# Fitting a nanobody to phosphinothricin acetyltransferase

A tryptophan on a beta strand is the landmark of this site on bacterial phosphinothricin acetyltransferase. A partly acidic loop leads into the strand, and nearby helices offer both hydrophobic and charged side chains.

Target sequence: MEYGDEVCGWVSLQSFYGRPAYHATAEISIYLHENFRGKGLGKRILAKVIEECPKFSIDTLLGFIFAHNEPSMKLFLSVGFEKWGYLPEVAQLDGIKRDLVIVGKKIPHF

Starting nanobody: EVQLVESGGGLVQPGGSLTLSCAASGSTSGINTMAWYRQAPGKKRELVAGIIIFNVDNYMDSVKGRFTISRDNAKNSVYLQMNSLRAEDTAVYYCTAVTVDPEYRRPYQYWGQGTLVTVSS

In silico complex, binder last:
Amino acid sequence: MEYGDEVCGWVSLQSFYGRPAYHATAEISIYLHENFRGKGLGKRILAKVIEECPKFSIDTLLGFIFAHNEPSMKLFLSVGFEKWGYLPEVAQLDGIKRDLVIVGKKIPHF
Amino acid sequence: EVQLVESGGGLVQPGGSLTLSCAASGSTSGINTMAWYRQAPGKKRELVAGIIIFNVDNYMDSVKGRFTISRDNAKNSVYLQMNSLRAEDTAVYYCTAVTVDPEYRRPYQYWGQGTLVTVSS
């Protein structure tokens, strides 16, 4: 009862794979509580992350989104991410096999 | 472990101002999000304002324009400036912080003990 709405959201960036060839590629993870969706917060977060990428020498962002997660998919596409990959049934959530979509965006170099 | 200590609560007249402070200590390098919640008597606890990495902030509608959240990463502190206070802002205000384990992408949430704000003539 009391915990379901305790976190408004969080965002993290992780190394993709961790080897030298991939050091300019980062994975973004974002969680937004449903009460904050549709209010533009997700777009503001992604726009800020994209703006900050050159400071960390990141030129490529990846997102890993369950295919059935339509709100997250719409959010990433709305800021210029594209579907780059599709992984059928690689995840299991609450006993249900789920497909994973990889979305990607290239960040302009300076 | 993260420990949170709030301060700055008190009694204030309608239209007045208060600044709440929350200092984090312990394993603070992983703090991702900090926020203020409040709980009035007989009400559910509700999010008042949150601030995420890169200083992206958000507010509940009833406090927009009156309250401002900010953080000082060097001091591991978050602040809530409350202006134009109203009787309905009377509540216990709680600081919270979220850390995210990058390996498991699992959030851990920590809470302060709360500070009472009373807005009354």

Each candidate is built from the running best and compared with it. All structures and binding effects here are computed, with nothing measured. Residues are numbered sequentially along each chain rather than by an antibody scheme.

## CDR1 and CDR2 along the tryptophan strand

What happens when the binder's Ile52, in CDR2, changes to Arg?

Result: Predicted affinity decreases sharply. Ile52 rests against target Val11, whereas the Arg candidate cannot be placed reliably. A long, charged side chain may be hard to accommodate beside this nonpolar surface.

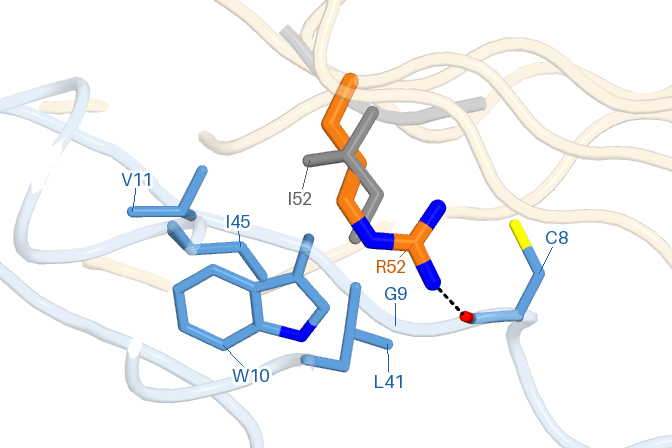
Ile52 to Arg, with the old side chain gray, the new one orange, and target residues including Trp10, Val11 and Leu41 blue. The close-ups each come from a single predicted structure, whose polar contacts are dashed; some don't hold up in repeat predictions, and the text doesn't count them.

What about the same substitution next door, Ile53 to Arg?

Result: Predicted affinity increases, and this becomes the running best. Ile53 leaned on target Val11; Arg only grazes Val11, Ser12 and Leu13, while the binder's Ile52 gains contact with target Gly9. These contacts do not clearly explain the gain.

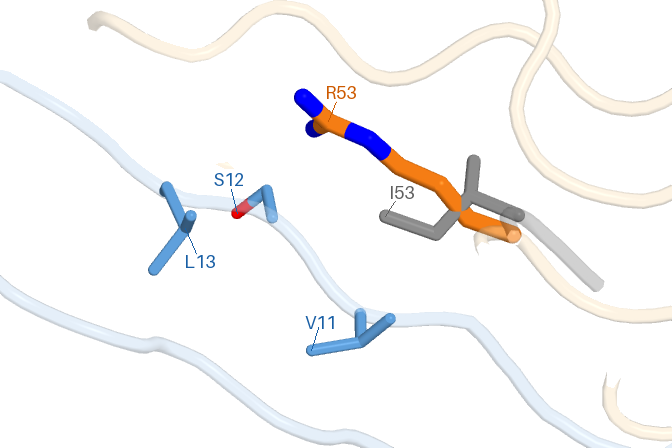
Ile53 to Arg beside target Val11, Ser12 and Leu13.

How does Thr33 to Phe fare in CDR1?

Result: This candidate is expected to be a much weaker binder. Thr33 hydrogen-bonds to the backbone of target Gly9, and Phe, lacking a hydroxyl, trades that bond for packing against target Cys8. Elsewhere, binder Phe54 gains target Leu13 and binder Asn58 loses target Leu41.

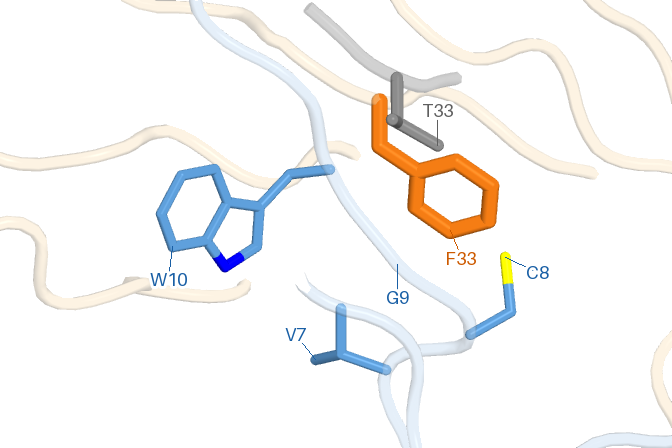
Thr33 to Phe with target Val7 through Trp10.

Back in CDR2, what does Ile52 to Ser do?

Result: Predicted affinity decreases. In the running best, Ile52 nestles among target Cys8, Gly9, Trp10, Leu41 and Ile45. Ser makes no lasting contact, probably leaving a hydrophobic space unfilled, and binder Phe54 loses touch with target Glu52.

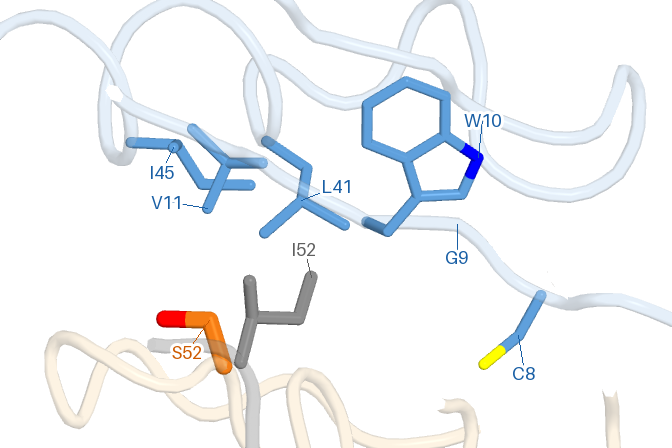
Ile52 to Ser with target Gly9, Trp10, Leu41 and Ile45.

What follows from changing Thr33 to Tyr?

Result: There is a large decrease in predicted affinity. Where Thr bonded to target Gly9, the Tyr candidate has no dependable modelled arrangement. Tyr has a hydroxyl too, but carries it on a ring that is probably too bulky here.

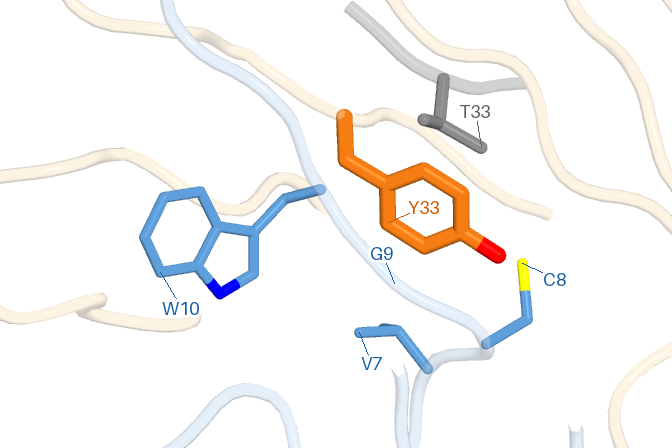
Thr33 to Tyr beside target Val7 through Trp10.

How does Ile52 to Met compare?

Result: Predicted affinity is about the same, so Ile stays. Met keeps target Gly9, Trp10, Leu41 and Ile45, though not Cys8, suggesting that another hydrophobic shape can serve. Binder Gln109 picks up target Gly4, while binder Asn58 loses target Phe36.

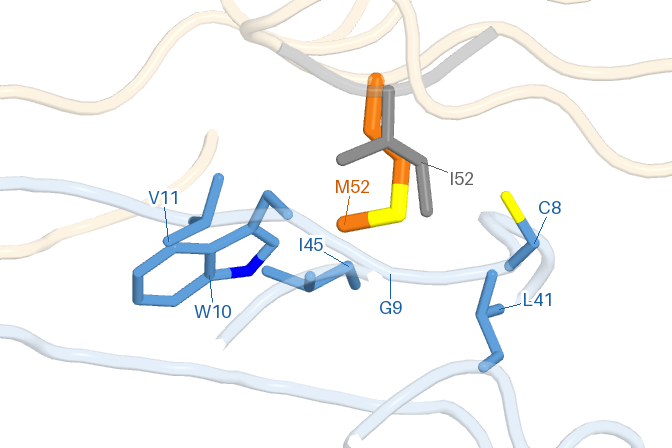
Ile52 to Met among target Gly9, Trp10, Leu41 and Ile45.

With Arg53 now in the binder, what does Ile52 to Arg do?

Result: Again, a much weaker binder is expected. Ile's packing between the target's strand and helix gives way to an uncertain placement, consistent with a cost for burying charge whichever neighbour is present.

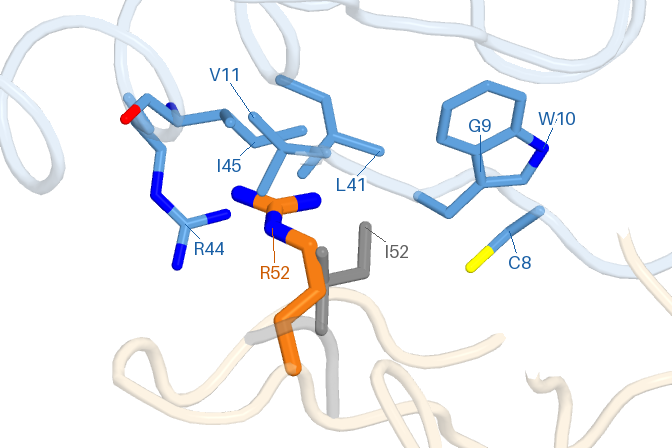
Ile52 to Arg, overlaid on the earlier design's pose, with target Trp10, Leu41, Arg44 and Ile45.

## Around the target's Cys8

What is the effect of Asn58 to Phe in CDR2?

Result: The candidate is expected to be a stronger binder, and Phe58 is carried forward. Asn touched target Phe36 and Leu41; Phe keeps both and adds Cys8. A ring plausibly suits this oily patch better than a polar amide does.

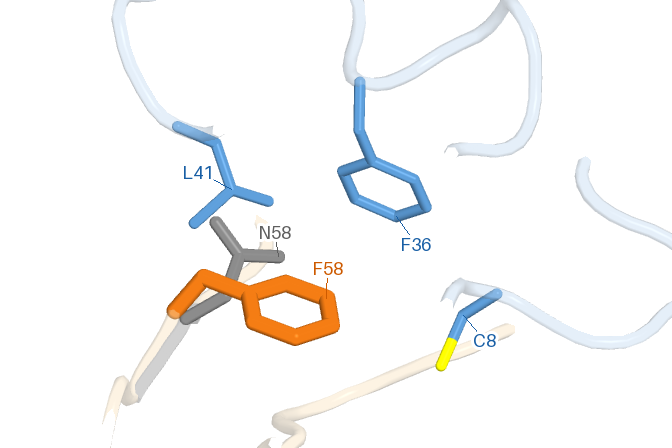
Asn58 to Phe with target Cys8, Phe36 and Leu41.

What if Phe54 to Lys and Phe58 to Trp in CDR2 come together with Arg105 to Gly in CDR3?

Result: Predicted affinity decreases steeply, and no reliable complex emerges. Beforehand, Phe54 lay against target Val11, Lys48, Val49, Glu52 and Phe56, and Phe58 covered its oily patch. Arg105 touched target Gln14 and formed a salt bridge with Glu27. All three change at once, so none can be singled out.

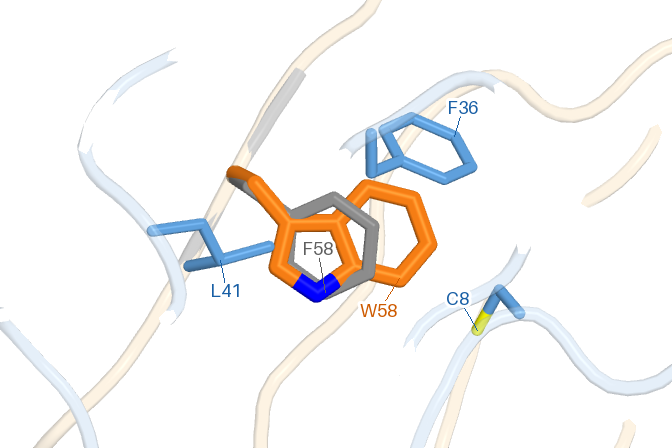
Phe58 to Trp, overlaid on the earlier design's pose, with target Cys8, Phe36 and Leu41.

Does Thr33 to Ser make a difference?

Result: Predicted affinity holds level, and Thr remains. Ser preserves the hydrogen bond to target Gly9, so Thr's methyl group appears dispensable. Binder Gln109 also gains packing and a backbone hydrogen bond with target Glu6.

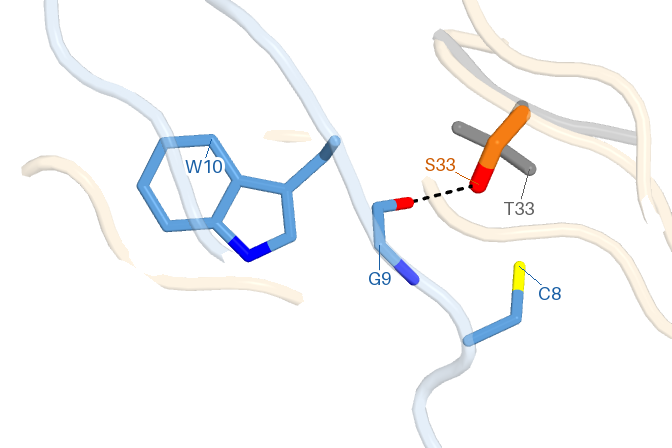
Thr33 to Ser beside target Cys8, Gly9 and Trp10.

And Thr33 to Gln?

Result: A weaker binder is expected. Yet Gln keeps the bond to target Gly9 and adds Cys8, while binder Tyr37 and Trp111 gain packing against target Glu6. Taken with the other substitutions here, this suggests that small size matters alongside hydrogen bonding.

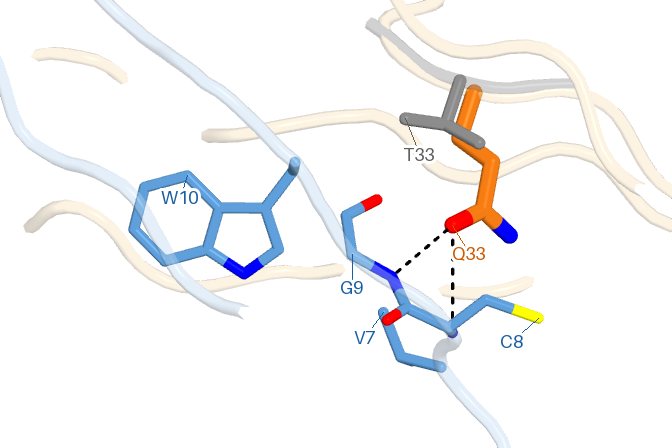
Thr33 to Gln with target Val7 through Trp10.

## CDR3 across the loop and strands

What does the binder's Gln109 to Leu change?

Result: Predicted affinity is essentially unchanged, and Gln is kept. Both side chains lie against target Val7, and making that contact more hydrophobic brings no evident benefit.

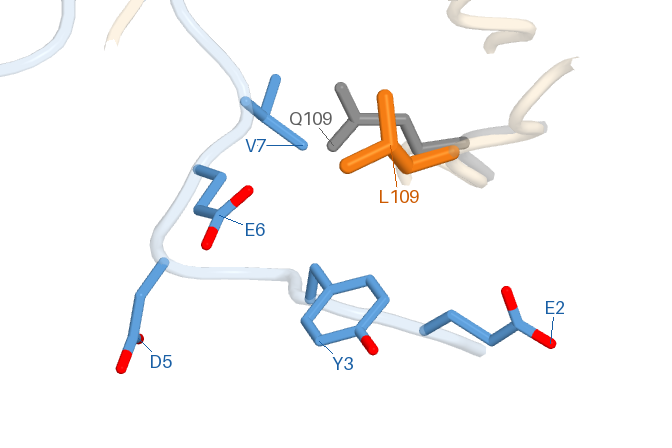
Gln109 to Leu near target Tyr3, Glu6 and Val7.

How does Val100 to Tyr fare?

Result: The candidate is expected to bind about equally well, so Val stays. Tyr retains Val's contact with target Trp10 and reaches Ser12. Binder Gln109 gains a hydrogen bond to the backbone of target Val7, but binder Arg105 loses target Gln14; these shifts may cancel.

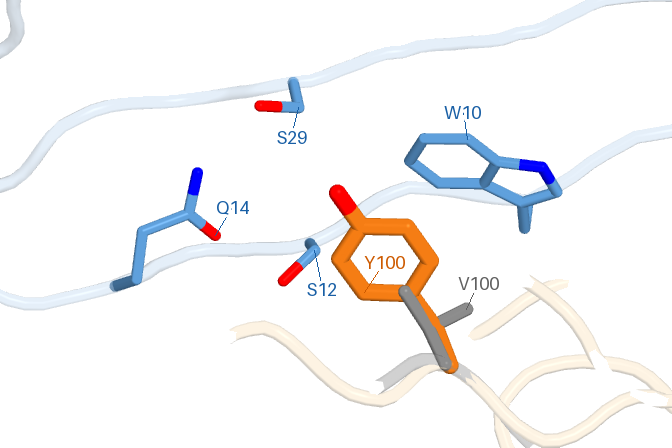
Val100 to Tyr with target Trp10, Ser12, Gln14 and Ser29.

What comes of Pro107 to Phe?

Result: Predicted affinity decreases. Pro touches target Val7, and Phe extends this to Tyr3 and Trp10, while binder Arg105 loses target Gln14. Proline's rigid ring may shape CDR3 in a way that extra packing cannot replace.

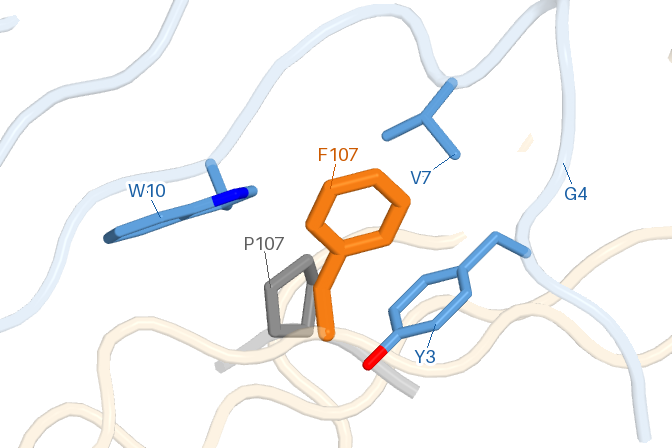
Pro107 to Phe near target Tyr3, Val7 and Trp10.

What about Arg105 to Lys?

Result: Little changes in predicted affinity, and Arg is retained. Lys, also positive, keeps the salt bridge with target Glu27 and rests against target Ser29 instead of Gln14.

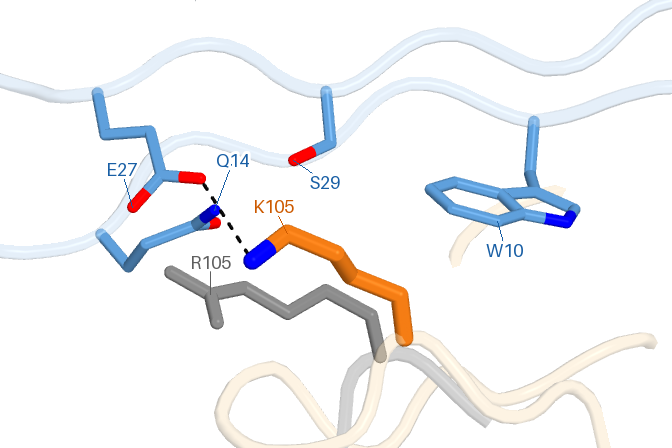
Arg105 to Lys with target Gln14, Glu27 and Ser29.

## The helical face and neighbouring strands

How do Thr28 to Asp in CDR1, Ile52 to Phe in CDR2 and Tyr108 to Phe in CDR3 fare together?

Result: Predicted affinity increases, and all three enter the running best. Ile52 at this stage touched target Gly9 and Trp10; Phe also reaches Leu32, Leu41 and Ile45. Binder positions 28 and 108 have no persistent target contact before or after. Fuller hydrophobic packing at 52 is a plausible explanation, but no candidate isolates it.

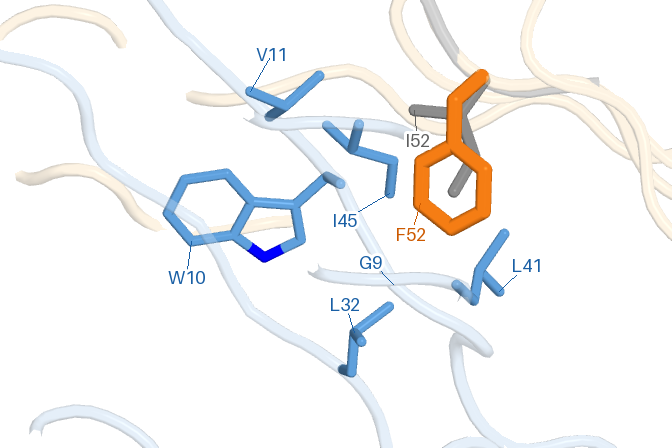
Ile52 to Phe among target Trp10, Leu32, Leu41 and Ile45.

What happens with Phe58 to Gly?

Result: Predicted affinity stays about level, and Phe remains. Gly loses target Cys8 and only brushes Phe36 and Leu41. Neighbours may compensate, as binder Leu47 reaches target Cys8 and binder Phe52 reaches target Phe36. Contact with target Val11 passes from binder Phe54 to Arg53. The earlier gain at 58 may therefore owe something to removing Asn.

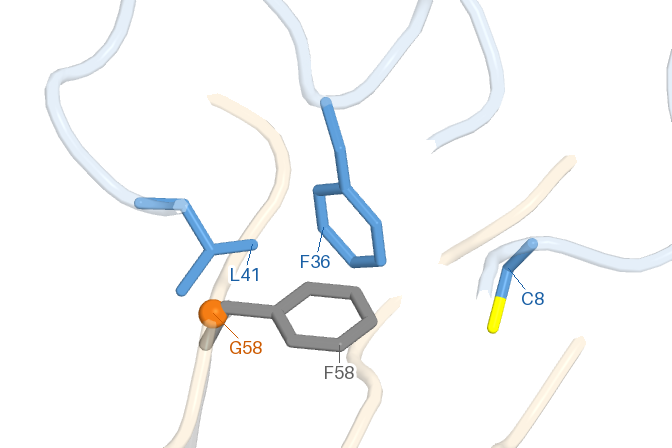
Phe58 to Gly with target Cys8, Phe36 and Leu41.

In CDR3, what is the effect of Arg105 to Asn?

Result: Similar affinity is predicted, so Arg stays. The salt bridge to target Glu27 disappears, but Asn hydrogen-bonds to target Gln14 and Ser29 and lies against Trp10. Neutral polar contacts can apparently stand in for the charge pair.

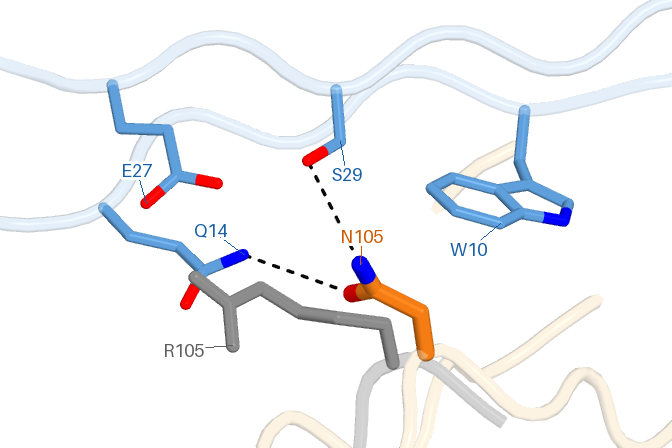
Arg105 to Asn with target Trp10, Gln14, Glu27 and Ser29.

## The whole interface

The overall best carries Thr28 to Asp, Ile52 to Phe, Ile53 to Arg, Asn58 to Phe and Tyr108 to Phe. It is expected to be a much stronger binder than the starting nanobody, and its interface is modelled with confidence.

Final nanobody: EVQLVESGGGLVQPGGSLTLSCAASGSDSGINTMAWYRQAPGKKRELVAGIFRFNVDFYMDSVKGRFTISRDNAKNSVYLQMNSLRAEDTAVYYCTAVTVDPEYRRPFQYWGQGTLVTVSS

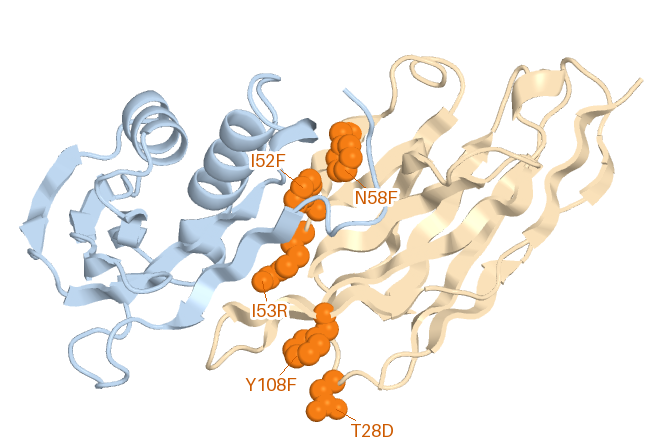
The final complex, with the target pale blue, the binder pale orange and side chains that differ from the start as orange spheres.

The predictions favor a substantial hydrophobic side chain at binder position 52, between the target's Trp10 strand and its Leu41 and Ile45. They also favor a small hydroxyl residue at 33, bonded to the backbone of target Gly9. Arg is preferred to Ile at 53, and Phe to Asn at 58, although that ring is dispensable in the final design.

Binder Phe54, Val56 and Asp57 cover the target's helical face, but none is tested alone. CDR3 is more permissive, accepting Tyr at 100, Lys or Asn at 105, and Leu at 109. The predictions argue against Arg or Ser at 52, larger side chains at 33, and Phe in place of Pro107, even where a substitution adds contacts.